# Fitting a helical minibinder to DCAMKL1

The binder covered a surface of human serine/threonine-protein kinase DCAMKL1 made mostly of loops, where charged side chains lay among valine, proline and aromatic residues and accessible backbone groups. The starting design, a 67-residue minibinder, met this surface with its first and second helices. None of these binders was made or assayed, so all structures and binding effects are predictions.

Target sequence: GSSGSSGKKAKKVRFYRNGDRYFKGIVYAISPDRFRSFEALLADLTRTLSDNVNLPQGVRTIYTIDGLKKISSLDQLVEGESYVCGSIEPFKKLEYTKNVNPNWSVNVKTSGPSSG

Starting binder sequence: NQEKIERVLYNLYRAYDRLEDLEESERKLKQQGASSETIRAIEEWIQMLKRQIRKYKKLLIKYLAAQ

Predicted starting complex, target first:
């Protein structure tokens, strides 16, 4: 059979907002079928992460969690890794993955309206 | 009610925290010789945050008065 051709799984990665110590991140499934280009991903992240307080200029930059490298293509994203989304401001080093605050962990929200 | 007050306080805290970070970022970008476009963008973000803080302060006073 040709079952091997269906082995292209989406990479699951987590995105944080640059400088936002309270945002717990959001998991994305990345694949060529879901995002045709790196710019398509940036546009989607802008819609998801921007609000009246954060990222008014949109997501323009994706950093590795340590801020040492910038991601420039979908192929550079690694399964299970975390990344930081920013705009025109400098990278701000935070413990993004260790800043999970139990007071902000609302389990009831995991079954929100998007399940319809 | 109490949930509205807590939400406003959370947004005030977030906005002040972000404002402090952006003012630091602006100082660094100016020292590094960043473009005028970049500085203008940071200043616009800072002004937006100041407006949001003013809005949330008014909401907080309103909600506390309704208690």
């Amino acid at each position: 059979g040709s079952s091997g051709s269906s082995g292209k799984k989406a990479k699951k990665v987590r995105f944080y907002r640059n400088g936002d110590r309270y945002f717990k991140g959001i998991v994305y499934a990345i694949s060529p079928d879901r995002f045709r280009s790196f710019e398509a991903l940036l546009a989607d992240l802008t819609r998801t992460l921007s609000d009246n307080v954060n990222l008014p200029q949109g997501v323009r930059t994706i950093y590795t969690i340590d801020g040492l490298k910038k991601i420039s293509s979908l192929d550079q994203l690694v399964e299970g890794e975390s990344y930081v989304c920013g705009s025109i401001e400098p990278f701000k080093k935070l413990e993004y993955t260790k800043n999970v605050n139990p007071n902000w962990s609302v389990n009831v929200k995991t079954s929100g309206p998007s399940s319809g | 009610n109490q949930e509205k007050i807590e939400r406003v306080l959370y947004n005030l805290y977030r906005a002040y925290d972000r404002l402090e970070d952006l003012e630091e970022s602006e100082r660094k970008l100016k020292q590094q010789g960043a473009s005028s476009e970049t500085i203008r963008a940071i200043e616009e973000w800072i002004q937006m945050l100041k407006r949001q803080i003013r809005k949330y302060k008014k909401l907080l006073i309103k909600y506390l008065a309704a208690q």

The binder's first helix ran from the target's Trp104, Tyr22 and Arg21 to its Pro90 and Lys92. The second lay along the target's Asn52 to Gln57 loop and reached its Ile88 and Glu89. Each candidate was made by mutating the incumbent, the best binder so far.

## 1. Arg18Gln and Gln52Phe

Binder Arg18, on the first helix, formed a salt bridge with target Glu89 and a hydrogen bond to the backbone of target Asn18. Gln52, on the second helix, only grazed target Asn52.

The candidate ranked higher and became the incumbent. Gln18 made little contact, while Phe52 lay against target Asn52 and Val53, and binder Arg14 gained a hydrogen bond to target Asn54. Added nonpolar contact may have outweighed the lost salt bridge, though neither mutation was tried alone.

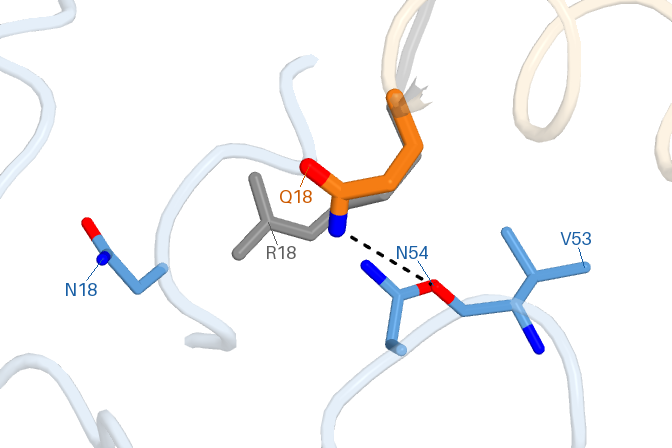
Arg18Gln, with the old side chain in gray, the new one in orange, and target Asn18, Val53 and Asn54 in blue. In every panel, a dashed line is a polar contact in that particular model; the text counts only contacts that most of the models share.

## 2. Ala41Met and Leu49Phe

On the second helix, Ala41 brushed target Gln57 and Ile88, and Leu49 rested on target Val53. Enlarging both was predicted to be highly damaging. No reliable binding pose emerged, leaving no contacts to explain why.

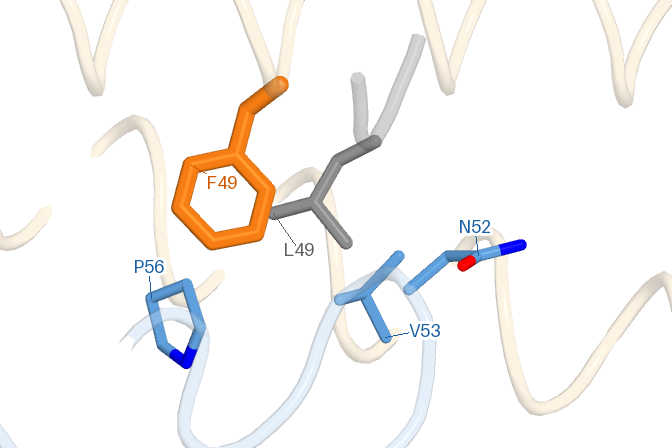
Leu49Phe beside target Asn52, Val53 and Pro56.

## 3. Ala15Met

Ala15, on the first helix, touched target Val53. With methionine there, the design ranked lower. Met15 still reached the valine, but the binder shifted, separating its Phe52 from target Val53 and its Met48 from target Asn52. The longer side chain probably crowded this part of the interface.

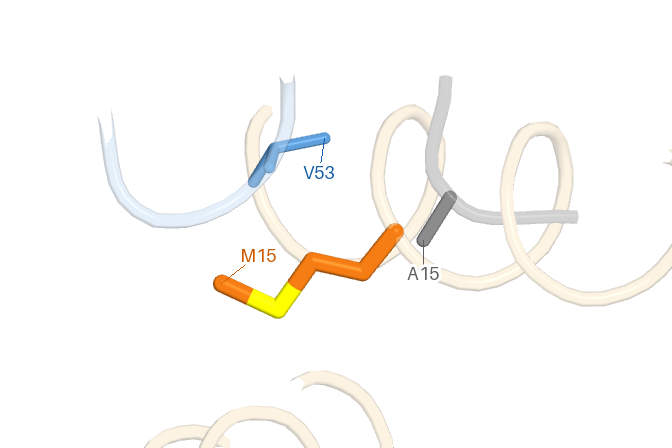
Ala15Met beside target Val53.

## 4. Glu6Phe and Arg14Ile

Binder Glu6 lay against target Trp104. Binder Arg14, although near the like charge of target Arg17, made a salt bridge to target Asp51, touched Val53 and hydrogen-bonded to Asn54.

The pair was predicted to be strongly deleterious, and the binder could not be placed with confidence. Isoleucine cannot make arginine's polar side-chain bonds, a plausible cost, but Phe6 may have contributed.

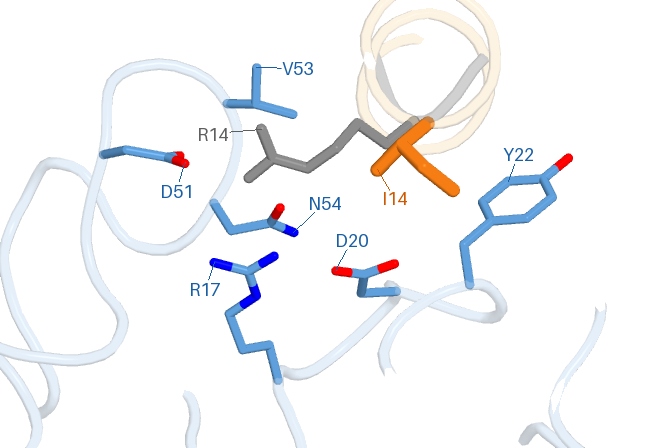
Arg14Ile among target Arg17, Asp51, Val53 and Asn54.

## 5. Tyr10Lys and Asp17Leu

On the first helix, Tyr10 contacted target Tyr22 and Trp104, while Asp17 paired with target Arg21 and also touched Tyr22. This candidate ranked far lower and had no dependable pose. Removing an aromatic ring and a complementary charge together may have left that helix poorly anchored.

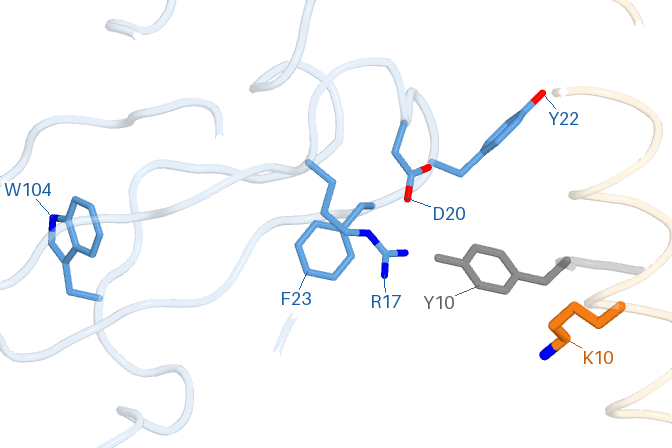
Tyr10Lys near target Tyr22, Phe23 and Trp104.

## 6. Gln18Asn and Ser25Thr

Binder Gln18 skimmed target Asn18, Val53 and Asn54, and Ser25, two turns along the helix, sat against target Pro90. These conservative mutations were predicted to be very damaging.

The new asparagine touched target Val53, and Thr25 kept the proline contact. Binder Asp21 gained a salt bridge to target Arg21, while Met48 left target Asn52. Such modest changes did not explain so large a drop.

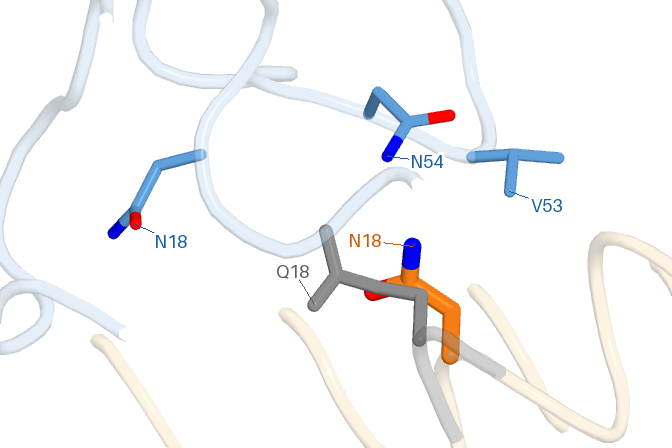
Gln18Asn beside target Asn18, Val53 and Asn54.

## 7. Tyr13Ile and Arg14Tyr

Binder Tyr13 leaned on target Tyr22 and Trp104, and its neighbor Arg14 bonded to target Asp51 and Asn54. With both replaced, the design ranked far below the incumbent, and its placement was uncertain. Losing Arg14 was again a possible cause, and again inseparable from the accompanying mutation.

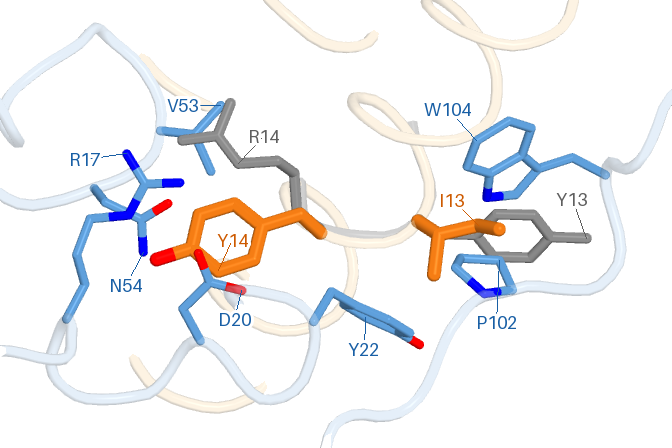
Tyr13Ile and Arg14Tyr near target Tyr22, Val53, Asn54 and Trp104.

## 8. Asp21Phe

Asp21, on the first helix, lay against target Lys92 and formed a salt bridge with it. Phenylalanine was predicted to be beneficial and was carried forward.

The ring contacted target Gly19, Glu89 and Lys92, spanning two loops. Glutamate and lysine have hydrocarbon stems beneath their charged tips, and covering these alongside a glycine was probably worth more than the salt bridge.

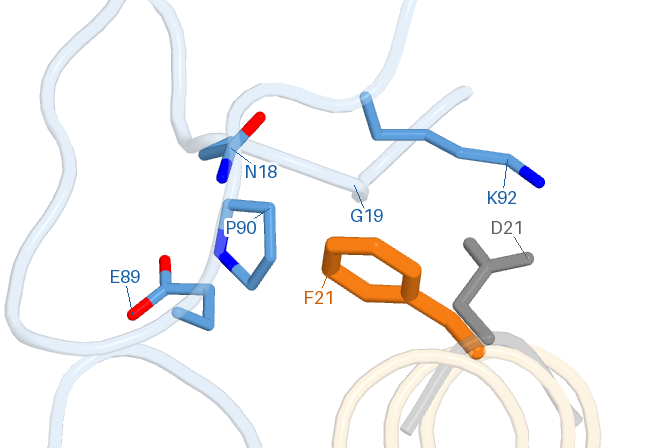
Asp21Phe among target Gly19, Glu89 and Lys92.

## 9. Gln18Ser and Phe21Asp

In the new incumbent, Gln18 touched target Val53, and Phe21 covered target Gly19, Glu89 and Lys92. The candidate ranked much lower. Ser18 hydrogen-bonded to the Val53 backbone and Asp21 recovered its salt bridge, but these polar bonds apparently could not replace the ring's broad contact. The serine may have carried its own cost.

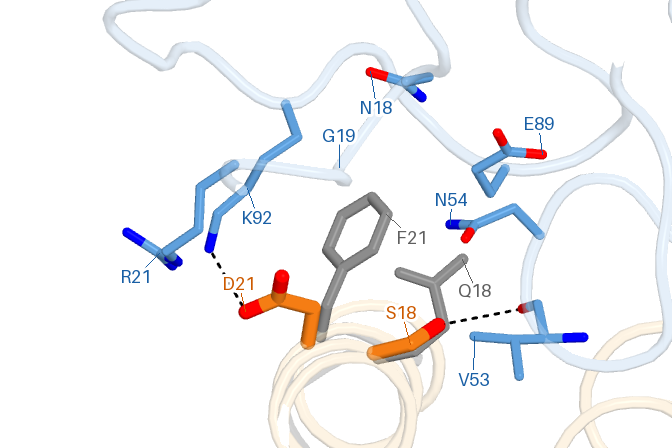
Gln18Ser and Phe21Asp with target Gly19, Val53, Glu89 and Lys92.

## 10. Glu6Tyr and Phe21Trp

Binder Glu6 now scarcely reached target Trp104, while Phe21 lay between target Gly19, Glu89 and Lys92. The combination was predicted to be neutral, so the incumbent stayed.

Tyr6 found no lasting contact. Trp21 lay along target Pro90, Phe91 and Lys92 and hydrogen-bonded to the Pro90 backbone, seemingly trading one aromatic fit for a comparable one.

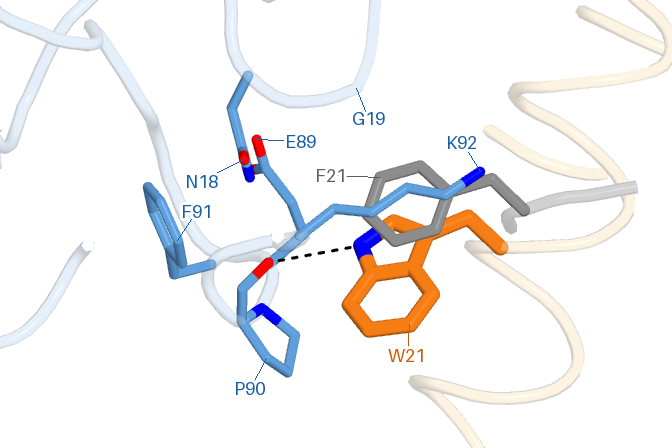
Phe21Trp beside target Pro90, Phe91 and Lys92.

## 11. Ser25Thr and Ile42Lys

Binder Ser25 touched target Pro90, and Ile42, on the second helix, met target Ile88 and Glu89. Together the mutations were predicted to be strongly deleterious.

Both positions kept their partners, and Lys42 added a hydrogen bond to the Ile88 backbone, but binder Phe21 lost target Gly19 and binder Leu29 lost Pro90. Partly burying a charge may have been costly. Thr25, shared with candidate 6, was also suspect.

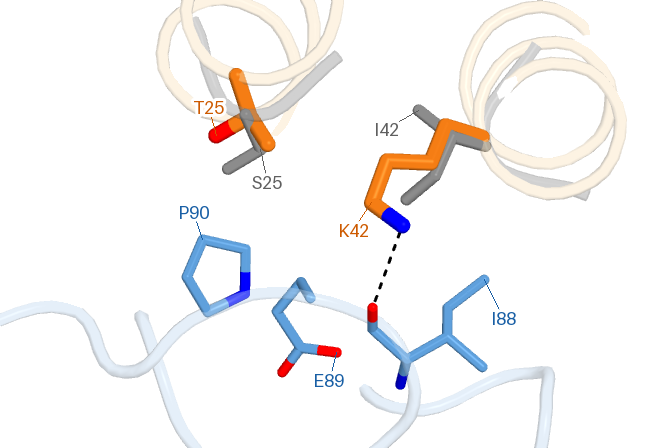
Ser25Thr and Ile42Lys beside target Ile88, Glu89 and Pro90.

## 12. Asp17Tyr and Phe52Tyr

Binder Asp17 formed a salt bridge with target Arg21, and Phe52 rested on target Asn52 and Val53. The double tyrosine variant ranked lower.

Tyr17 touched target Arg21 and Tyr22 without the charge pairing, and Tyr52 kept the old ring's contacts. The lost salt bridge was a plausible cause, although binder Arg14 and Ile42 also lost interactions.

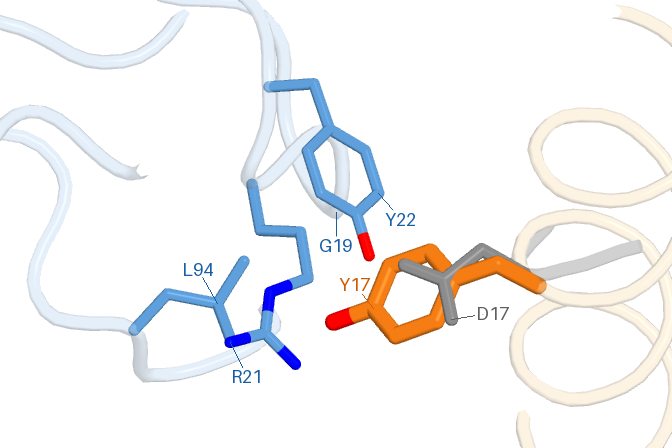
Asp17Tyr near target Arg21 and Tyr22.

## 13. Ala41Phe and Met48Thr

On the second helix, Ala41 lightly touched target Gln57 and Ile88, and Met48 lay on target Pro56. This pair was predicted to be deleterious. Phe41 reached target Gln57, Ser87 and Ile88, while Thr48 met target Asn52 instead of Pro56. Uncovering the proline may have cost more than the ring supplied, or the ring itself may have fitted poorly.

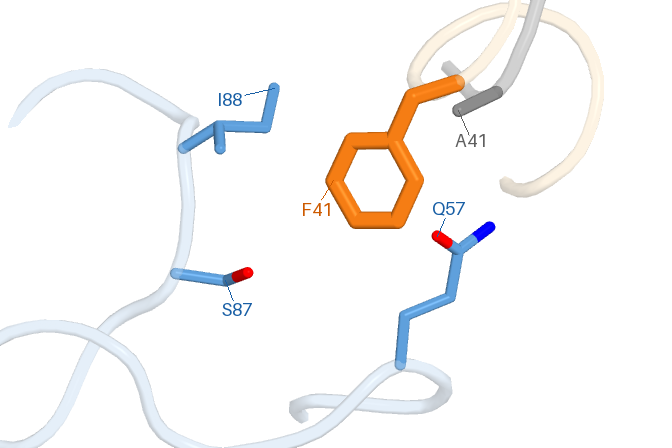
Ala41Phe beside target Gln57, Ser87 and Ile88.

## 14. Phe21Trp and Ala41Gln

Binder Phe21 contacted target Gly19, Glu89 and Lys92, and Ala41 sat just within reach of target Gln57 and Ile88. The mutations were predicted to be tolerated, with no gain, and were not kept.

Trp21 repeated its contacts from candidate 10, and Gln41 touched target Ile88. A second neutral result suggested that tryptophan could stand in for phenylalanine.

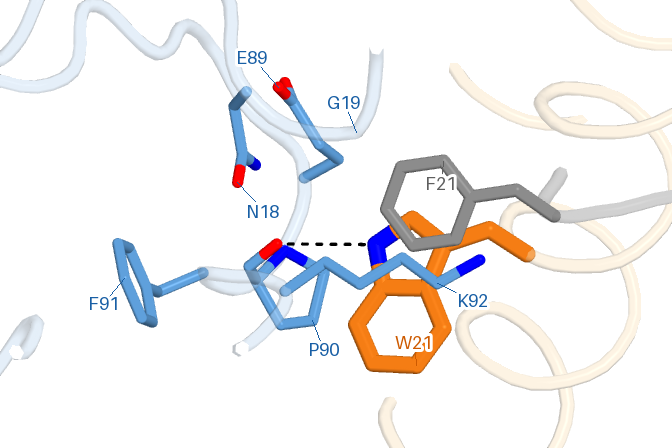
Phe21Trp with target Gly19, Pro90, Phe91 and Lys92.

## 15. Glu24Asp and Leu49Trp

Glu24, on the first helix, grazed target Lys92, and binder Leu49 sat on target Val53. The pair was predicted to be advantageous and gave a new incumbent.

Asp24 had no stable contact, whereas Trp49 both covered Val53 and hydrogen-bonded to its backbone. The binder shifted: its Gln18 bonded to the backbone of target Gly19 and its Lys28 reached target Pro90, while its Arg14 left target Asp51 and its Tyr13 left target Tyr22. Tryptophan, a nonpolar ring with a hydrogen-bond donor, was the likelier contributor, though it was not tried alone.

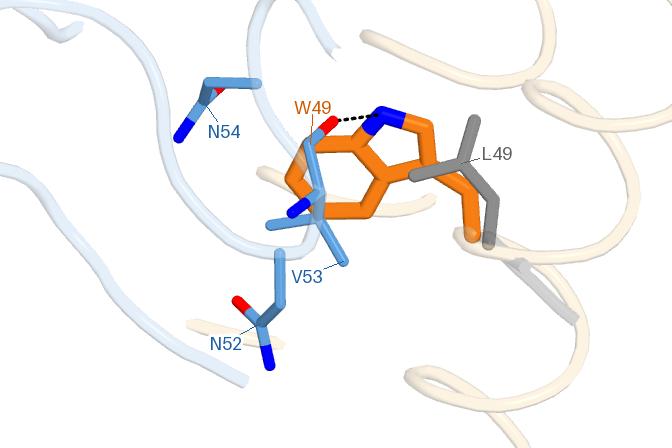
Leu49Trp beside target Asn52, Val53 and Asn54.

## 16. Leu29Tyr and Trp49Leu

Leu29, late in the first helix, touched target Pro90, and binder Trp49 held target Val53. The candidate ranked below the incumbent.

Tyr29 contacted target Glu89 and Pro90 and bonded to the backbone of target Ile88. Leu49 touched Val53 without a hydrogen bond, and the pose moved, restoring binder Arg14's salt bridge but breaking Gln18's bond to target Gly19. This reversal suggested that Trp49 had helped set the incumbent's pose.

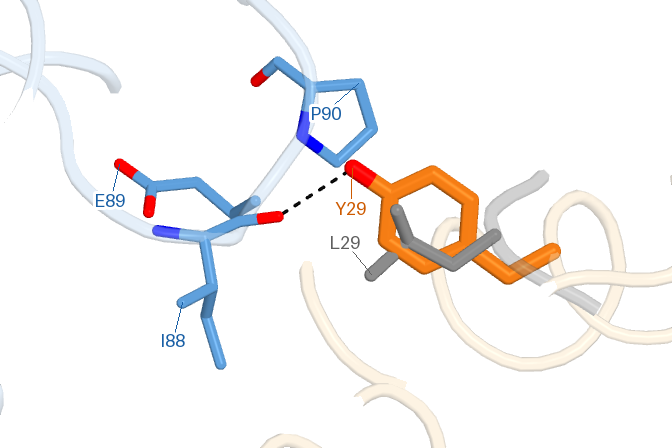
Leu29Tyr beside target Ile88, Glu89 and Pro90.

## 17. Phe21Asn

Binder Phe21 now contacted target Asn18 as well as Gly19, Glu89 and Lys92. Asparagine in its place was predicted to be severely damaging. It made no persistent contact, and the binder shifted, its Tyr10 losing target Tyr22 and its Lys28 losing target Pro90. The ring therefore seemed to steady the interface well beyond its own patch.

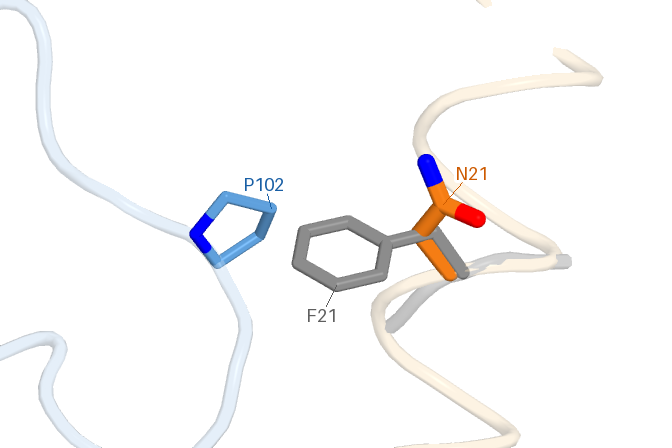
Phe21Asn, shown with target Pro102.

## 18. Gln18Lys and Leu29Tyr

Binder Gln18 hydrogen-bonded to the backbone of target Gly19, and Leu29 rested on target Pro90. The variant ranked far lower and yielded no trustworthy pose. Because Tyr29 had been accommodated in candidate 16, the lysine was the likelier cause, but no contacts were available to confirm this.

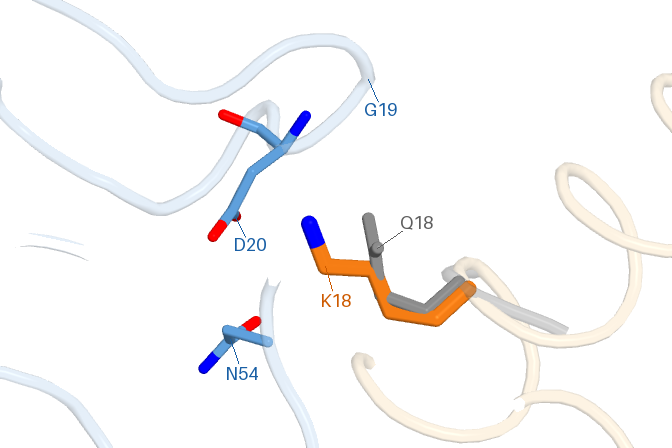
Gln18Lys near target Gly19, Asp20 and Asn54.

## 19. Phe21Tyr

This mutation added a hydroxyl to the binder ring lying among target Asn18, Gly19, Glu89 and Lys92. It was predicted to be deleterious.

Tyr21 kept all those contacts and added hydrogen bonds to Glu89 and the Asn18 backbone, so the contacts alone did not explain the result. Stripping water from the hydroxyl may have cost more than the bonds returned.

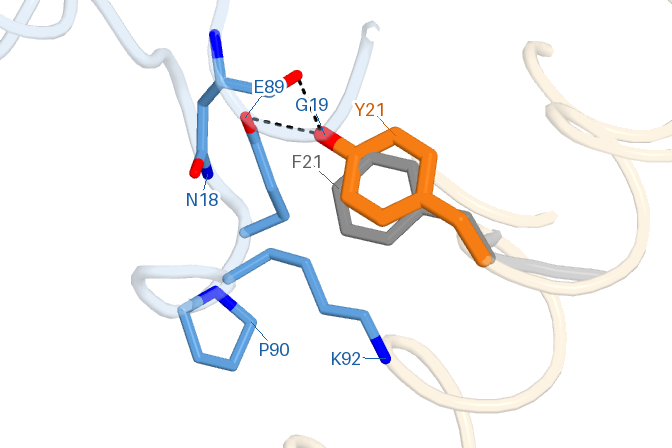
Phe21Tyr among target Asn18, Gly19, Glu89 and Lys92.

## The final design and what the target wanted

Candidate 15 was the best design and ranked far higher than the start. It carried Arg18Gln, Asp21Phe, Glu24Asp, Leu49Trp and Gln52Phe, and its interface was predicted with confidence.

Final binder sequence: NQEKIERVLYNLYRAYDQLEFLEDSERKLKQQGASSETIRAIEEWIQMWKRFIRKYKKLLIKYLAAQ

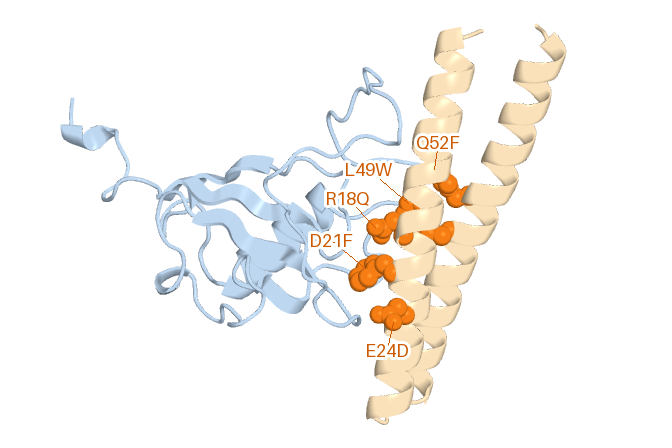
The final complex, with the target in pale blue, the binder in pale orange and the side chains that differ from the start as orange spheres.

The predictions most clearly favored an aromatic ring at binder position 21, between target Gly19, Glu89 and Lys92. Phenylalanine suited the site, and tryptophan appeared comparable. Tyrosine and aspartate ranked lower, and asparagine far lower.

Around target Val53, they favored binder Trp49 and Phe52, each introduced alongside another mutation, with a small alanine at position 15. Trp49 and the binder's unmutated Trp45 both combined ring contact with a hydrogen bond to the valine's backbone. Nonpolar binder residues Met48 and Leu29 covered target Pro56 and Pro90, respectively.

On the first helix, the favored design kept Asp17 opposite target Arg21, an uncharged Gln18 by target Gly19, and Tyr10 and Arg14 against target Tyr22. Replacing these, or introducing Thr25 or Lys42, was disfavored, though always in paired mutations. Overall, the predictions favored aromatic cover over the target's loops, and argued against giving up nonpolar contact merely to add a hydrogen bond or salt bridge.